# Exploring mutations in a minibinder against Shimia HslJ

The target is the heat shock protein HslJ from Shimia, or possibly one domain of it: MKRLFPLFGLVALTACDPSETLTKYGGGDYAWRLVEVDGKPVNFPNEISFGAHGSVNGKGPCSEFSASQWAPYPWFEFKDVSGLRQETCAMTAQEDTYFADLAEMQIVEISGPNMVLSNEAGREMVFVGITDGG

The starting design is a 94-residue minibinder: MSSSSSSSRSSRRWRRMRRLIAMIRLILRLRRALRDDGKSPEALEIMMSLMENFEKEAEGVEDEEDKEIFENVRKRMKEMYEEDMEALEKKEKQ

A model of the two together, with the target as the first chain:
Amino acid sequence: MKRLFPLFGLVALTACDPSETLTKYGGGDYAWRLVEVDGKPVNFPNEISFGAHGSVNGKGPCSEFSASQWAPYPWFEFKDVSGLRQETCAMTAQEDTYFADLAEMQIVEISGPNMVLSNEAGREMVFVGITDGG
Amino acid sequence: MSSSSSSSRSSRRWRRMRRLIAMIRLILRLRRALRDDGKSPEALEIMMSLMENFEKEAEGVEDEEDKEIFENVRKRMKEMYEEDMEALEKKEKQ
């Protein structure tokens, strides 16, 4: 006699604790400014925010953009970036690198107004929370 | 002796998260180092040992948010282990 339907599978899949993104664990408390990549200061204007339902919104040097981040904390996956780039922007190379670097990050670590993204290659992106935007 | 406070609890949580991140990085680095030569029984033994250390850290966790974080890590680590096991079995059948 075999199981007519996989009761364990259904319960295990639907009864698992819902995973929450960085937004619940401090990421949603600030808009973030990238200040260092691999120990080197960033030289372009930028801002990134994490909202509900996997939403990501930000401003690069050339674009206002949206993206998705659905990985449960402390995992990080920056995906589906979309935005309209200004034709006259001089910093397109910096913005391309910024998006590419974000797409390579796998781990997020948040402590108050400090956020660090990192990956298995040892790369790090250091952000500070914007606190005086009142 | 020393009393727990919001500040002390935050510091203890931060140190726990630092250890957790270090364990994650070790597993990811191991998987990257073995990607080309495939998975080996020795690499899987090391990964299992790291996962056992993770579970020992998880046993002392009482905060519900921390438990959620540890569960998120546990799920992904198990998926990675199973993937590497399957890859090794496939390699050995060839």
């Amino acid at each position: 006699m075999k199981r007519l339907f996989p009761l364990f599978g259904l319960v295990a899949l639907t009864a698992c604790d819902p995973s929450e993104t960085l937004t619940k664990y401090g990421g949603g408390d600030y808009a973030w400014r990238l200040v260092e990549v691999d120990g080197k200061p960033v030289n372009f204007p930028n801002e990134i925010s994490f909202g509900a339902h996997g939403s990501v919104n930000g401003k690069g040097p050339c674009s206002e953009f949206s993206a998705s981040q659905w990985a449960p904390y402390p995992w990080f996956e920056f995906k589906d970036v979309s935005g309209l780039r200004q034709e006259t922007c001089a910093m397109t190379a910096q913005e391309d690198t910024y998006f590419a670097d974000l797409a390579e990050m796998q781990i997020v670590e948040i402590s108050g107004p400090n956020m660090v993204l990192s990956n298995e290659a040892g790369r790090e992106m250091v952000f500070v929370g914007i606190t005086d935007g009142g | 002796m020393s009393s727990s406070s919001s500040s002390s609890r935050s510091s203890r949580r931060w140190r726990r998260m630092r250890r957790l991140i270090a364990m994650i990085r070790l597993i990811l680095r191991l998987r990257r180092a073995l990607r080309d030569d495939g998975k080996s029984p020795e690499a899987l033994e090391i990964m299992m040992s790291l996962m056992e250390n993770f579970e020992k850290e998880a046993e002392g966790v009482e905060d519900e948010e921390d438990k959620e974080i540890f569960e998120n890590v546990r799920k992904r680590m198990k998926e990675m282990y199973e993937e590497d096991m399957e890859a090794l079995e496939k390699k050995e059948k060839q």

The site combines two kinds of chemistry. The target's Pro72, Tyr73, Pro74 and Trp75 form a loop rich in rings, with Tyr25 and Ile107 adding nonpolar surface, while its Glu77, Glu109 and Glu120 supply negative charge. The binder meets this site with helices 1 and 3.

All structures and binding effects here are computed rather than measured. Each candidate is compared with the parent sequence, the best design up to that point. Target residues are always identified as such, and all others belong to the binder.

## Leu28→Glu, Arg35→Gln and Glu65→Gln

The binder bearing these mutations is predicted to stick to the target far less well than the parent sequence. In the parent, Leu28 on helix 1 rests against target Ile107 and Glu120, Arg35 grazes that glutamate, and Glu65 on helix 3 meets target Tyr25. The candidate cannot be placed reliably. Replacing a nonpolar contact with an acid beside another acid is a plausible cause, though the mutations are not separated here.

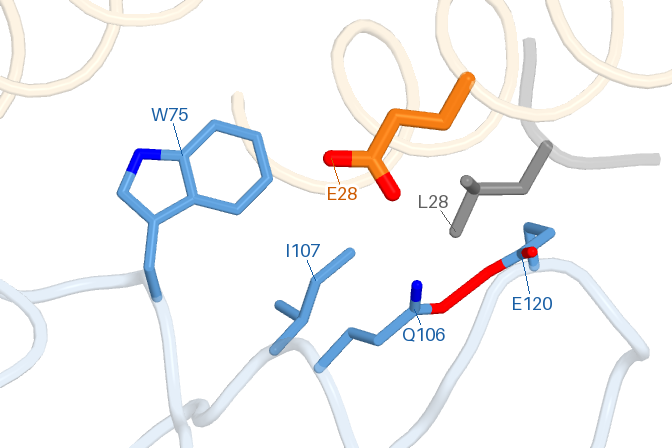
Leu28→Glu beside target Trp75, Gln106, Ile107 and Glu120, with the old side chain gray, the new one orange and target residues blue. Throughout, dashed lines are the polar contacts of just the one model drawn; the text goes by what most predictions agree on, which may be fewer bonds.

## Pro41→Leu

The Pro41→Leu variant is expected to bind more strongly. Neither residue keeps a contact with the target from this position in helix 2, so the interface does not explain the gain. Leucine may suit the binder's own fold better. This candidate becomes the parent sequence.

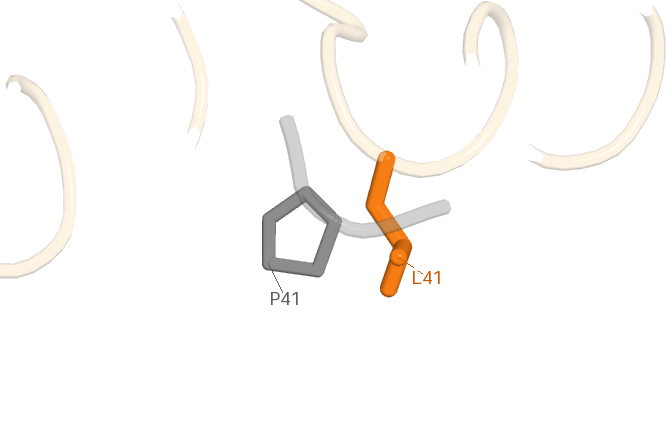
Pro41→Leu, with no target residue close enough to draw.

## Glu82→Ala

Assessed for binding, the Glu82→Ala variant is predicted to hold the target about as strongly as the parent. This helix 3 position has no lasting target contact before or after, which fits its apparent tolerance for losing a charge. Glu82 stays.

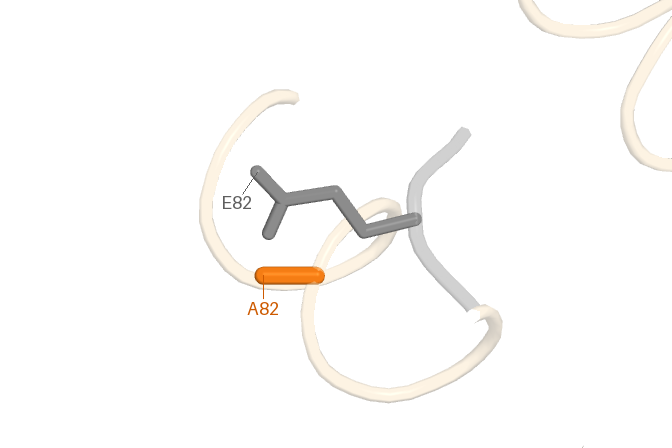
Glu82→Ala, with no target residue nearby.

## Arg76→Glu

The computed affinity conferred by Arg76→Glu trails far behind that of the parent. Both side chains lie against target Trp75 from helix 3. Elsewhere, Ile69 gains target Pro74 while Leu28 loses target Ile107. The charge reversal probably matters because target Glu77 is close: it forms a salt bridge with Arg76 in the starting model, although not in this parent's. Arg76 is retained.

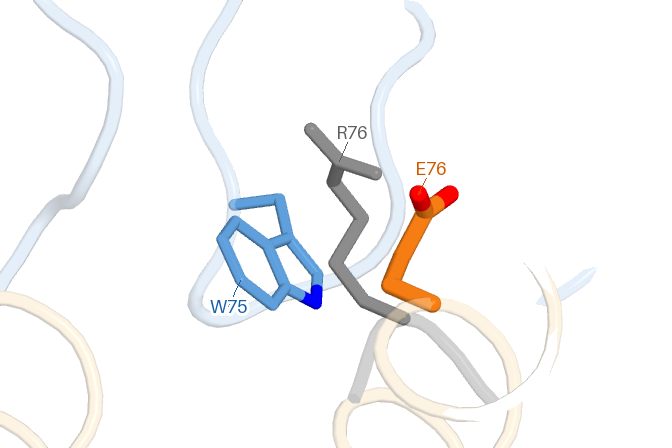
Arg76→Glu beside target Trp75.

## Arg18→Lys, Ile69→Met and Asn72→Tyr

The binder bearing this trio is modelled as sticking less well than the parent. On helix 1, Arg18's salt bridge to target Glu109 fades to a glancing touch. On helix 3, Met69 exchanges target Tyr25 for Pro74, and Tyr72 loses the asparagine's hydrogen bonds to target Tyr73 and Trp75. The binder shifts, bringing Met17 and Ile21 against target Tyr73 and breaking further contacts with target Lys24 and Tyr25. The new packing apparently fails to repay the lost polar bonds, and none of the mutations is kept.

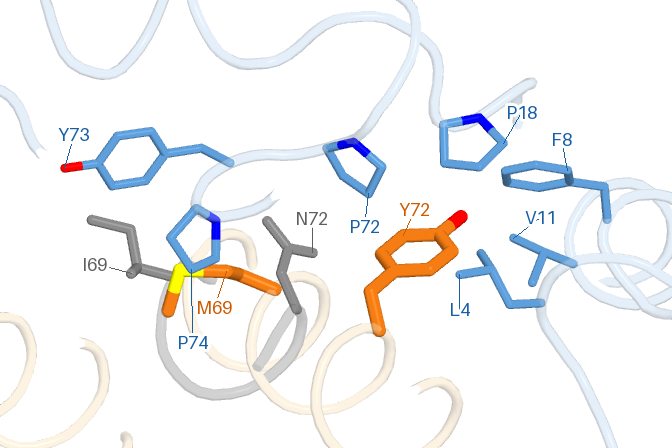
Asn72→Tyr and Ile69→Met, with target residues including Pro72, Tyr73 and Pro74.

## Glu68→Val

The Glu68→Val variant is expected to bind about as strongly as the parent. This helix 3 position trades a salt bridge with target Lys24 for packing against target Glu20. Exposed salt bridges often contribute little because water competes for both charges, which may apply here. The parent is unchanged.

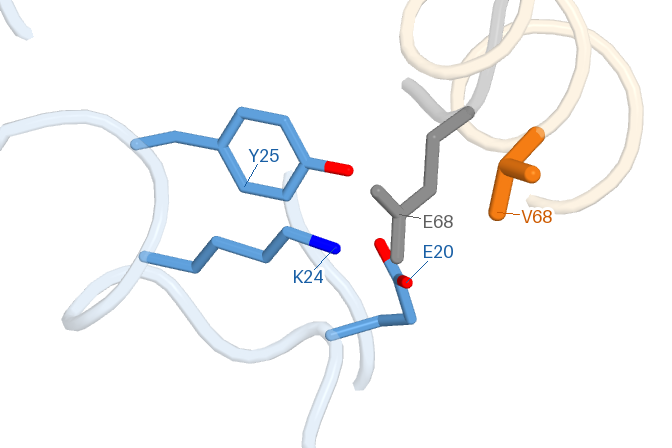
Glu68→Val near target Glu20, Lys24 and Tyr25.

## Ile24→Met

When its binding is computed, the Ile24→Met variant holds the target more strongly than the parent. From helix 1, isoleucine touches target Trp75 and Ile107; methionine keeps both and also reaches target Pro74. Leu28, Ile69 and Met77 gain contacts with target Gln106, Pro74 and Trp75, respectively, while Arg25 loses its salt bridge to target Glu124. A longer, unbranched side chain probably follows this nonpolar surface more closely. Met24 is carried forward.

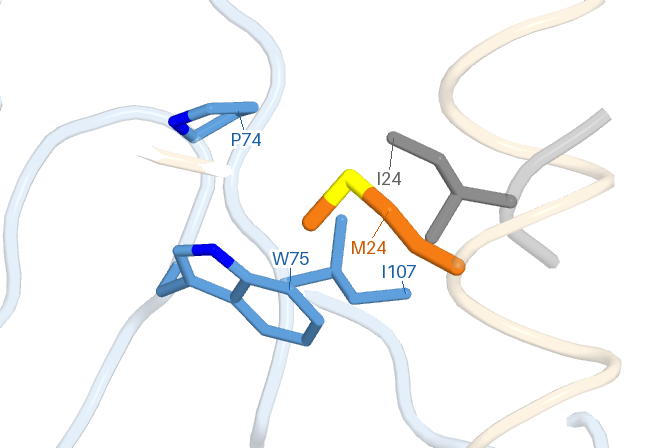
Ile24→Met with target Pro74, Trp75 and Ile107.

## Arg32→Leu, Ile69→Gln and Met80→Leu

The predicted affinity with these mutations falls far below the parent's. Beforehand, Arg32 on helix 1 pairs with target Glu120, Ile69 nestles against target Tyr25, Tyr73 and Pro74, and Met80 on helix 3 touches target Trp75. Afterwards, no dependable binding arrangement emerges. A polar amide among rings, a lost charge pair or a reshaped contact could each contribute. All three mutations are dropped.

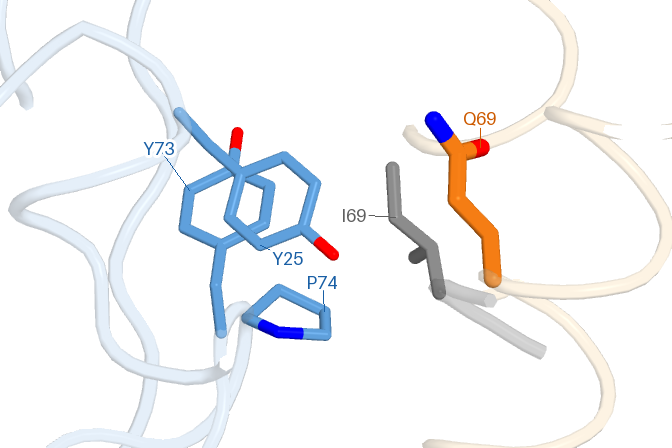
Ile69→Gln, with the variant laid onto the earlier design's pose beside target Tyr25, Tyr73 and Pro74.

## Leu28→Ile, Arg29→Asn and Glu68→Asp

The binder bearing this set is predicted to stick less well than the parent. Ile28 misses target Ile107, and Met77 loses target Trp75, though Asn29 on helix 1 still meets target Glu120. The shorter Asp68 gives up a salt bridge to target Lys24 and a hydrogen bond to target Tyr25. Since valine is tolerated at position 68, altered packing on helix 1 is a reasonable suspect: leucine and isoleucine share a size but branch differently. The parent stands.

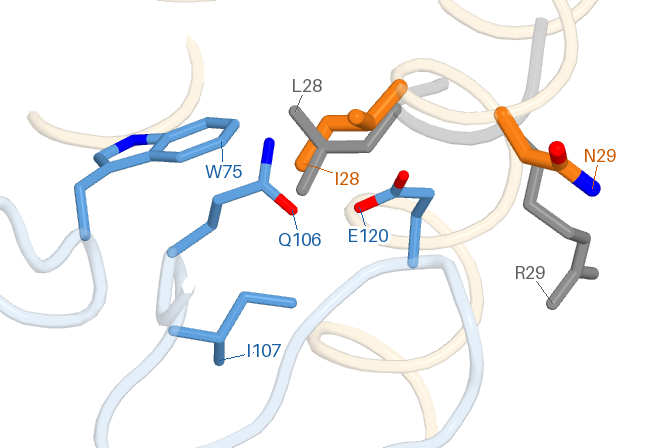
Leu28→Ile and Arg29→Asn near target Trp75, Gln106, Ile107 and Glu120.

## Met48→Glu, Asp66→Glu and Glu68→Arg

This variant is expected to bind more strongly than the parent. Positions 48 on helix 2 and 66 on helix 3 make no persistent target contact in either form. Arg68 loses the glutamate's bonds to target Lys24 and Tyr25 and only brushes target Glu20 and Tyr25, while Asn72 gains a hydrogen bond to target Glu20. Positive charge near that acid may help, but no mutation can be credited alone. All three enter the parent sequence.

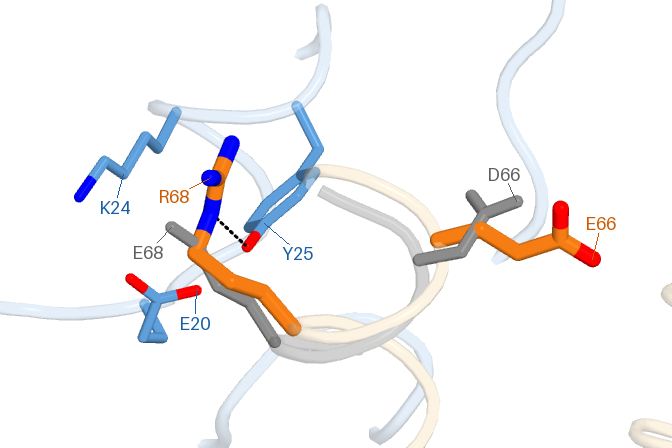
Glu68→Arg and Asp66→Glu with target Glu20, Lys24 and Tyr25.

## Val73→Trp

Assessed for binding, the Val73→Trp variant is predicted to hold the target far less strongly than the parent. Val73 on helix 3 fits against target Pro74 and Trp75, whereas the candidate has no convincing docked position. There is probably no room for an indole ring between helix and loop. Val73 stays.

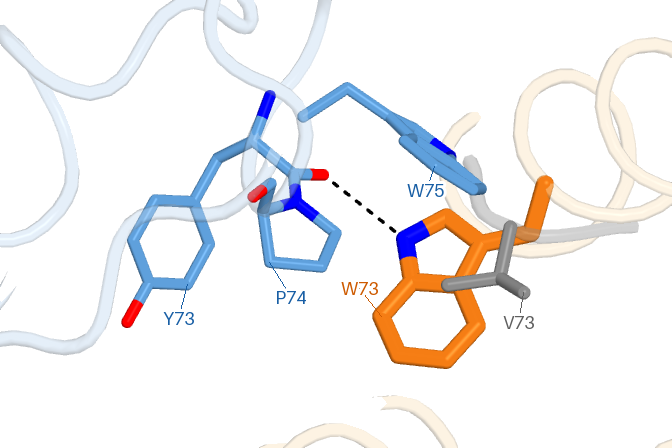
Val73→Trp beside target Tyr73, Pro74 and Trp75.

## Ser49→Glu

The modelled affinity conferred by Ser49→Glu roughly equals that of the parent. Neither side chain engages the target steadily from helix 2, so the added charge has no evident partner there. The mutation is not adopted.

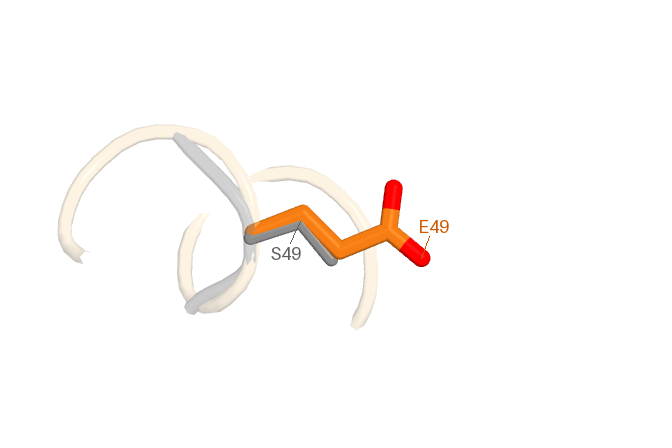
Ser49→Glu, with no target residue within drawing range.

## Arg35→Gln

The binder bearing Arg35→Gln is predicted to stick about as well as the parent. Neither residue maintains a target contact, and Arg35 stays. This suggests that the large loss in the first candidate comes from its other mutations, although the parent has since changed.

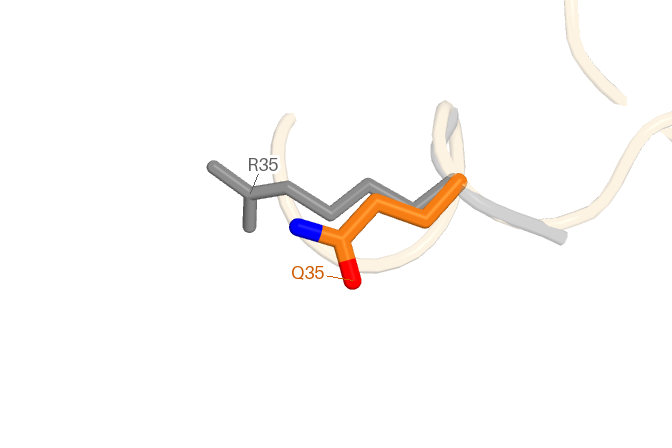
Arg35→Gln, with the old binder laid onto the new pose and no target residue nearby.

## Leu28→Arg, Arg29→Lys and Arg68→Phe

This variant is expected to bind far less strongly. In the parent, Leu28 touches target Trp75, Gln106, Ile107 and Glu120, Arg29 hydrogen-bonds to the backbone of target Glu120, and Arg68 only skims the surface. The candidate yields no trustworthy complex and is set aside. Both charges have now appeared at position 28 in candidates with large losses, suggesting a need for nonpolar packing, though neither is tested alone.

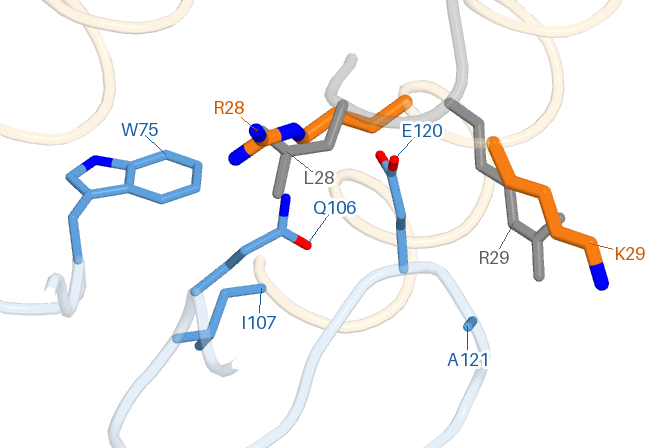
Leu28→Arg and Arg29→Lys with target Trp75, Gln106, Ile107, Glu120 and Ala121.

## Ile27→Phe

When its binding is modelled, the Ile27→Phe variant holds the target about as strongly as the parent. Ile27 on helix 1 just grazes target Trp75, and phenylalanine finds no stable contact. Extra nonpolar bulk seems to offer little unless it reaches the target. Ile27 is retained.

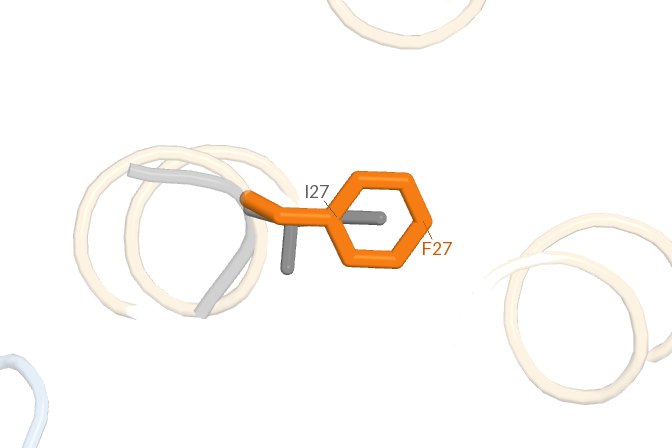
Ile27→Phe, with the old binder laid onto the new pose and no target residue close enough to draw.

## Arg25→Gln

The computed affinity conferred by Arg25→Gln is close to the parent's. Arg25 on helix 1 hydrogen-bonds to target Ser118 and the backbone of target Asn119. Glutamine instead leans on target Ile107, and Ile21 loses touch with target Glu109. Either the changes balance or those hydrogen bonds contribute little. The parent is unchanged.

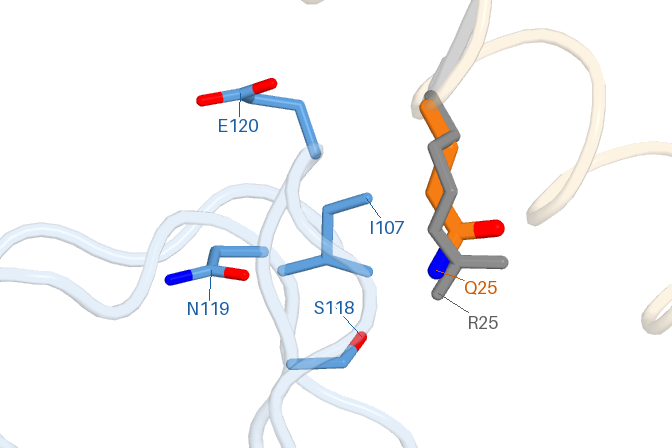
Arg25→Gln near target Ile107, Ser118, Asn119 and Glu120.

## Arg68→Val, Val73→Met and Arg76→Glu

The binder bearing these mutations is predicted to stick less well than the parent. Val68 settles against target Glu20, and Met73 keeps target Pro74 but loses target Trp75. Glu76 retains only that tryptophan, giving up target Ala71, Pro72 and the salt bridge to target Glu77. The binder shifts: Arg25 and Arg31 gain contacts, while Ile21, Met24 and Leu28 lose some packing. Charge reversal at position 76 is again a likely factor, though the loss is smaller than with Arg76→Glu alone in an earlier parent. Nothing is carried forward.

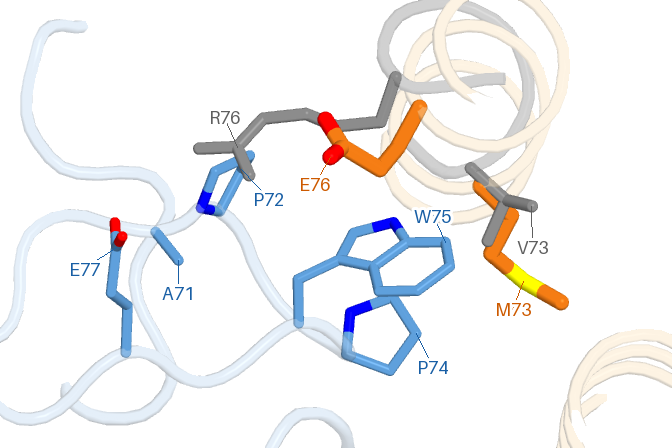
Arg76→Glu and Val73→Met with target Ala71, Pro72, Pro74, Trp75 and Glu77.

## Met17→Arg

The Met17→Arg variant is expected to bind about as strongly as the parent. Met17 on helix 1 has no regular target contact, and arginine reaches target Tyr73 only lightly, probably too little to matter. Met17 stays.

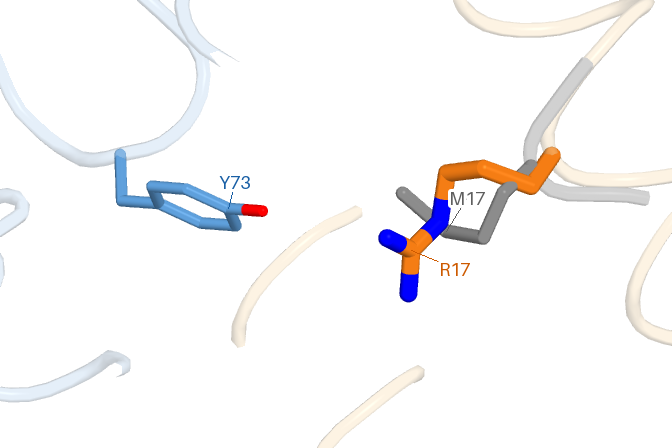
Met17→Arg near target Tyr73.

## Arg29→Glu, Arg68→Lys and Asn72→Phe

Assessed for binding, this variant is predicted to hold the target far less strongly than the parent. The parent's Asn72 touches target Pro72 and hydrogen-bonds to target Glu20, the backbone of target Tyr73 and, through its own backbone, target Trp75. Phenylalanine cannot supply the side-chain bonds, and Glu29 would put an acid where arginine meets target Glu120. Lys68 preserves the charge at a marginal contact and seems less suspect. These remain inferences, since the candidate has no reliable placement. It is not kept.

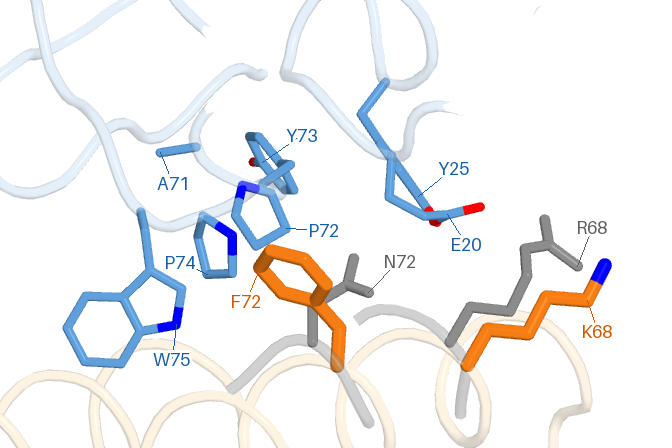
Asn72→Phe and Arg68→Lys, with the variant laid onto the earlier design's pose near target Glu20, Tyr25 and Ala71 through Trp75.

## The resulting design

The best design carries Ile24→Met, Pro41→Leu, Met48→Glu, Asp66→Glu and Glu68→Arg. It is predicted to bind far better than the starting design, and its interface is modelled with confidence.

Its sequence is: MSSSSSSSRSSRRWRRMRRLIAMMRLILRLRRALRDDGKSLEALEIMESLMENFEKEAEGVEDEEEKRIFENVRKRMKEMYEEDMEALEKKEKQ

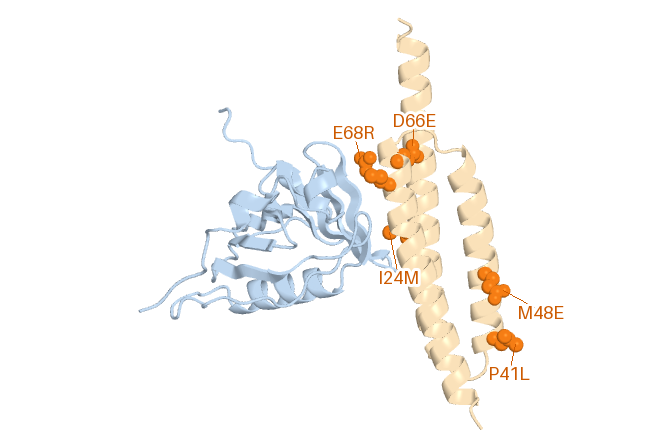
The whole final complex, with the target pale blue, the binder pale orange and side chains that differ from the start as orange spheres.

## What this target wants from a binder

The predictions favor closely fitted nonpolar side chains around target Pro74, Trp75 and Ile107. Helix 1 supplies Ile21, Met24 and Leu28, and helix 3 supplies Ile69, Val73, Met77 and Met80. The clearest preferences are for flexible methionine over isoleucine at position 24 and compact valine over tryptophan at 73.

Around this patch, they favor partners for the target's acids and backbone. Arg76 faces target Glu77 and is strongly preferred to glutamate. Support is less direct for Asn72 along the target's loop, Arg18 at target Glu109, and Arg29 and Arg32 at target Glu120, because these change only in combinations. Positions 17, 25, 27, 35, 49, 68 and 82 each tolerate a substitution, and Leu41 is favored without a steady target contact.

The predictions argue most directly against great bulk at position 73 and negative charge at 76. More tentatively, they discourage either charge at 28, an acid at 29, a polar side chain at 69 and an aromatic ring at 72.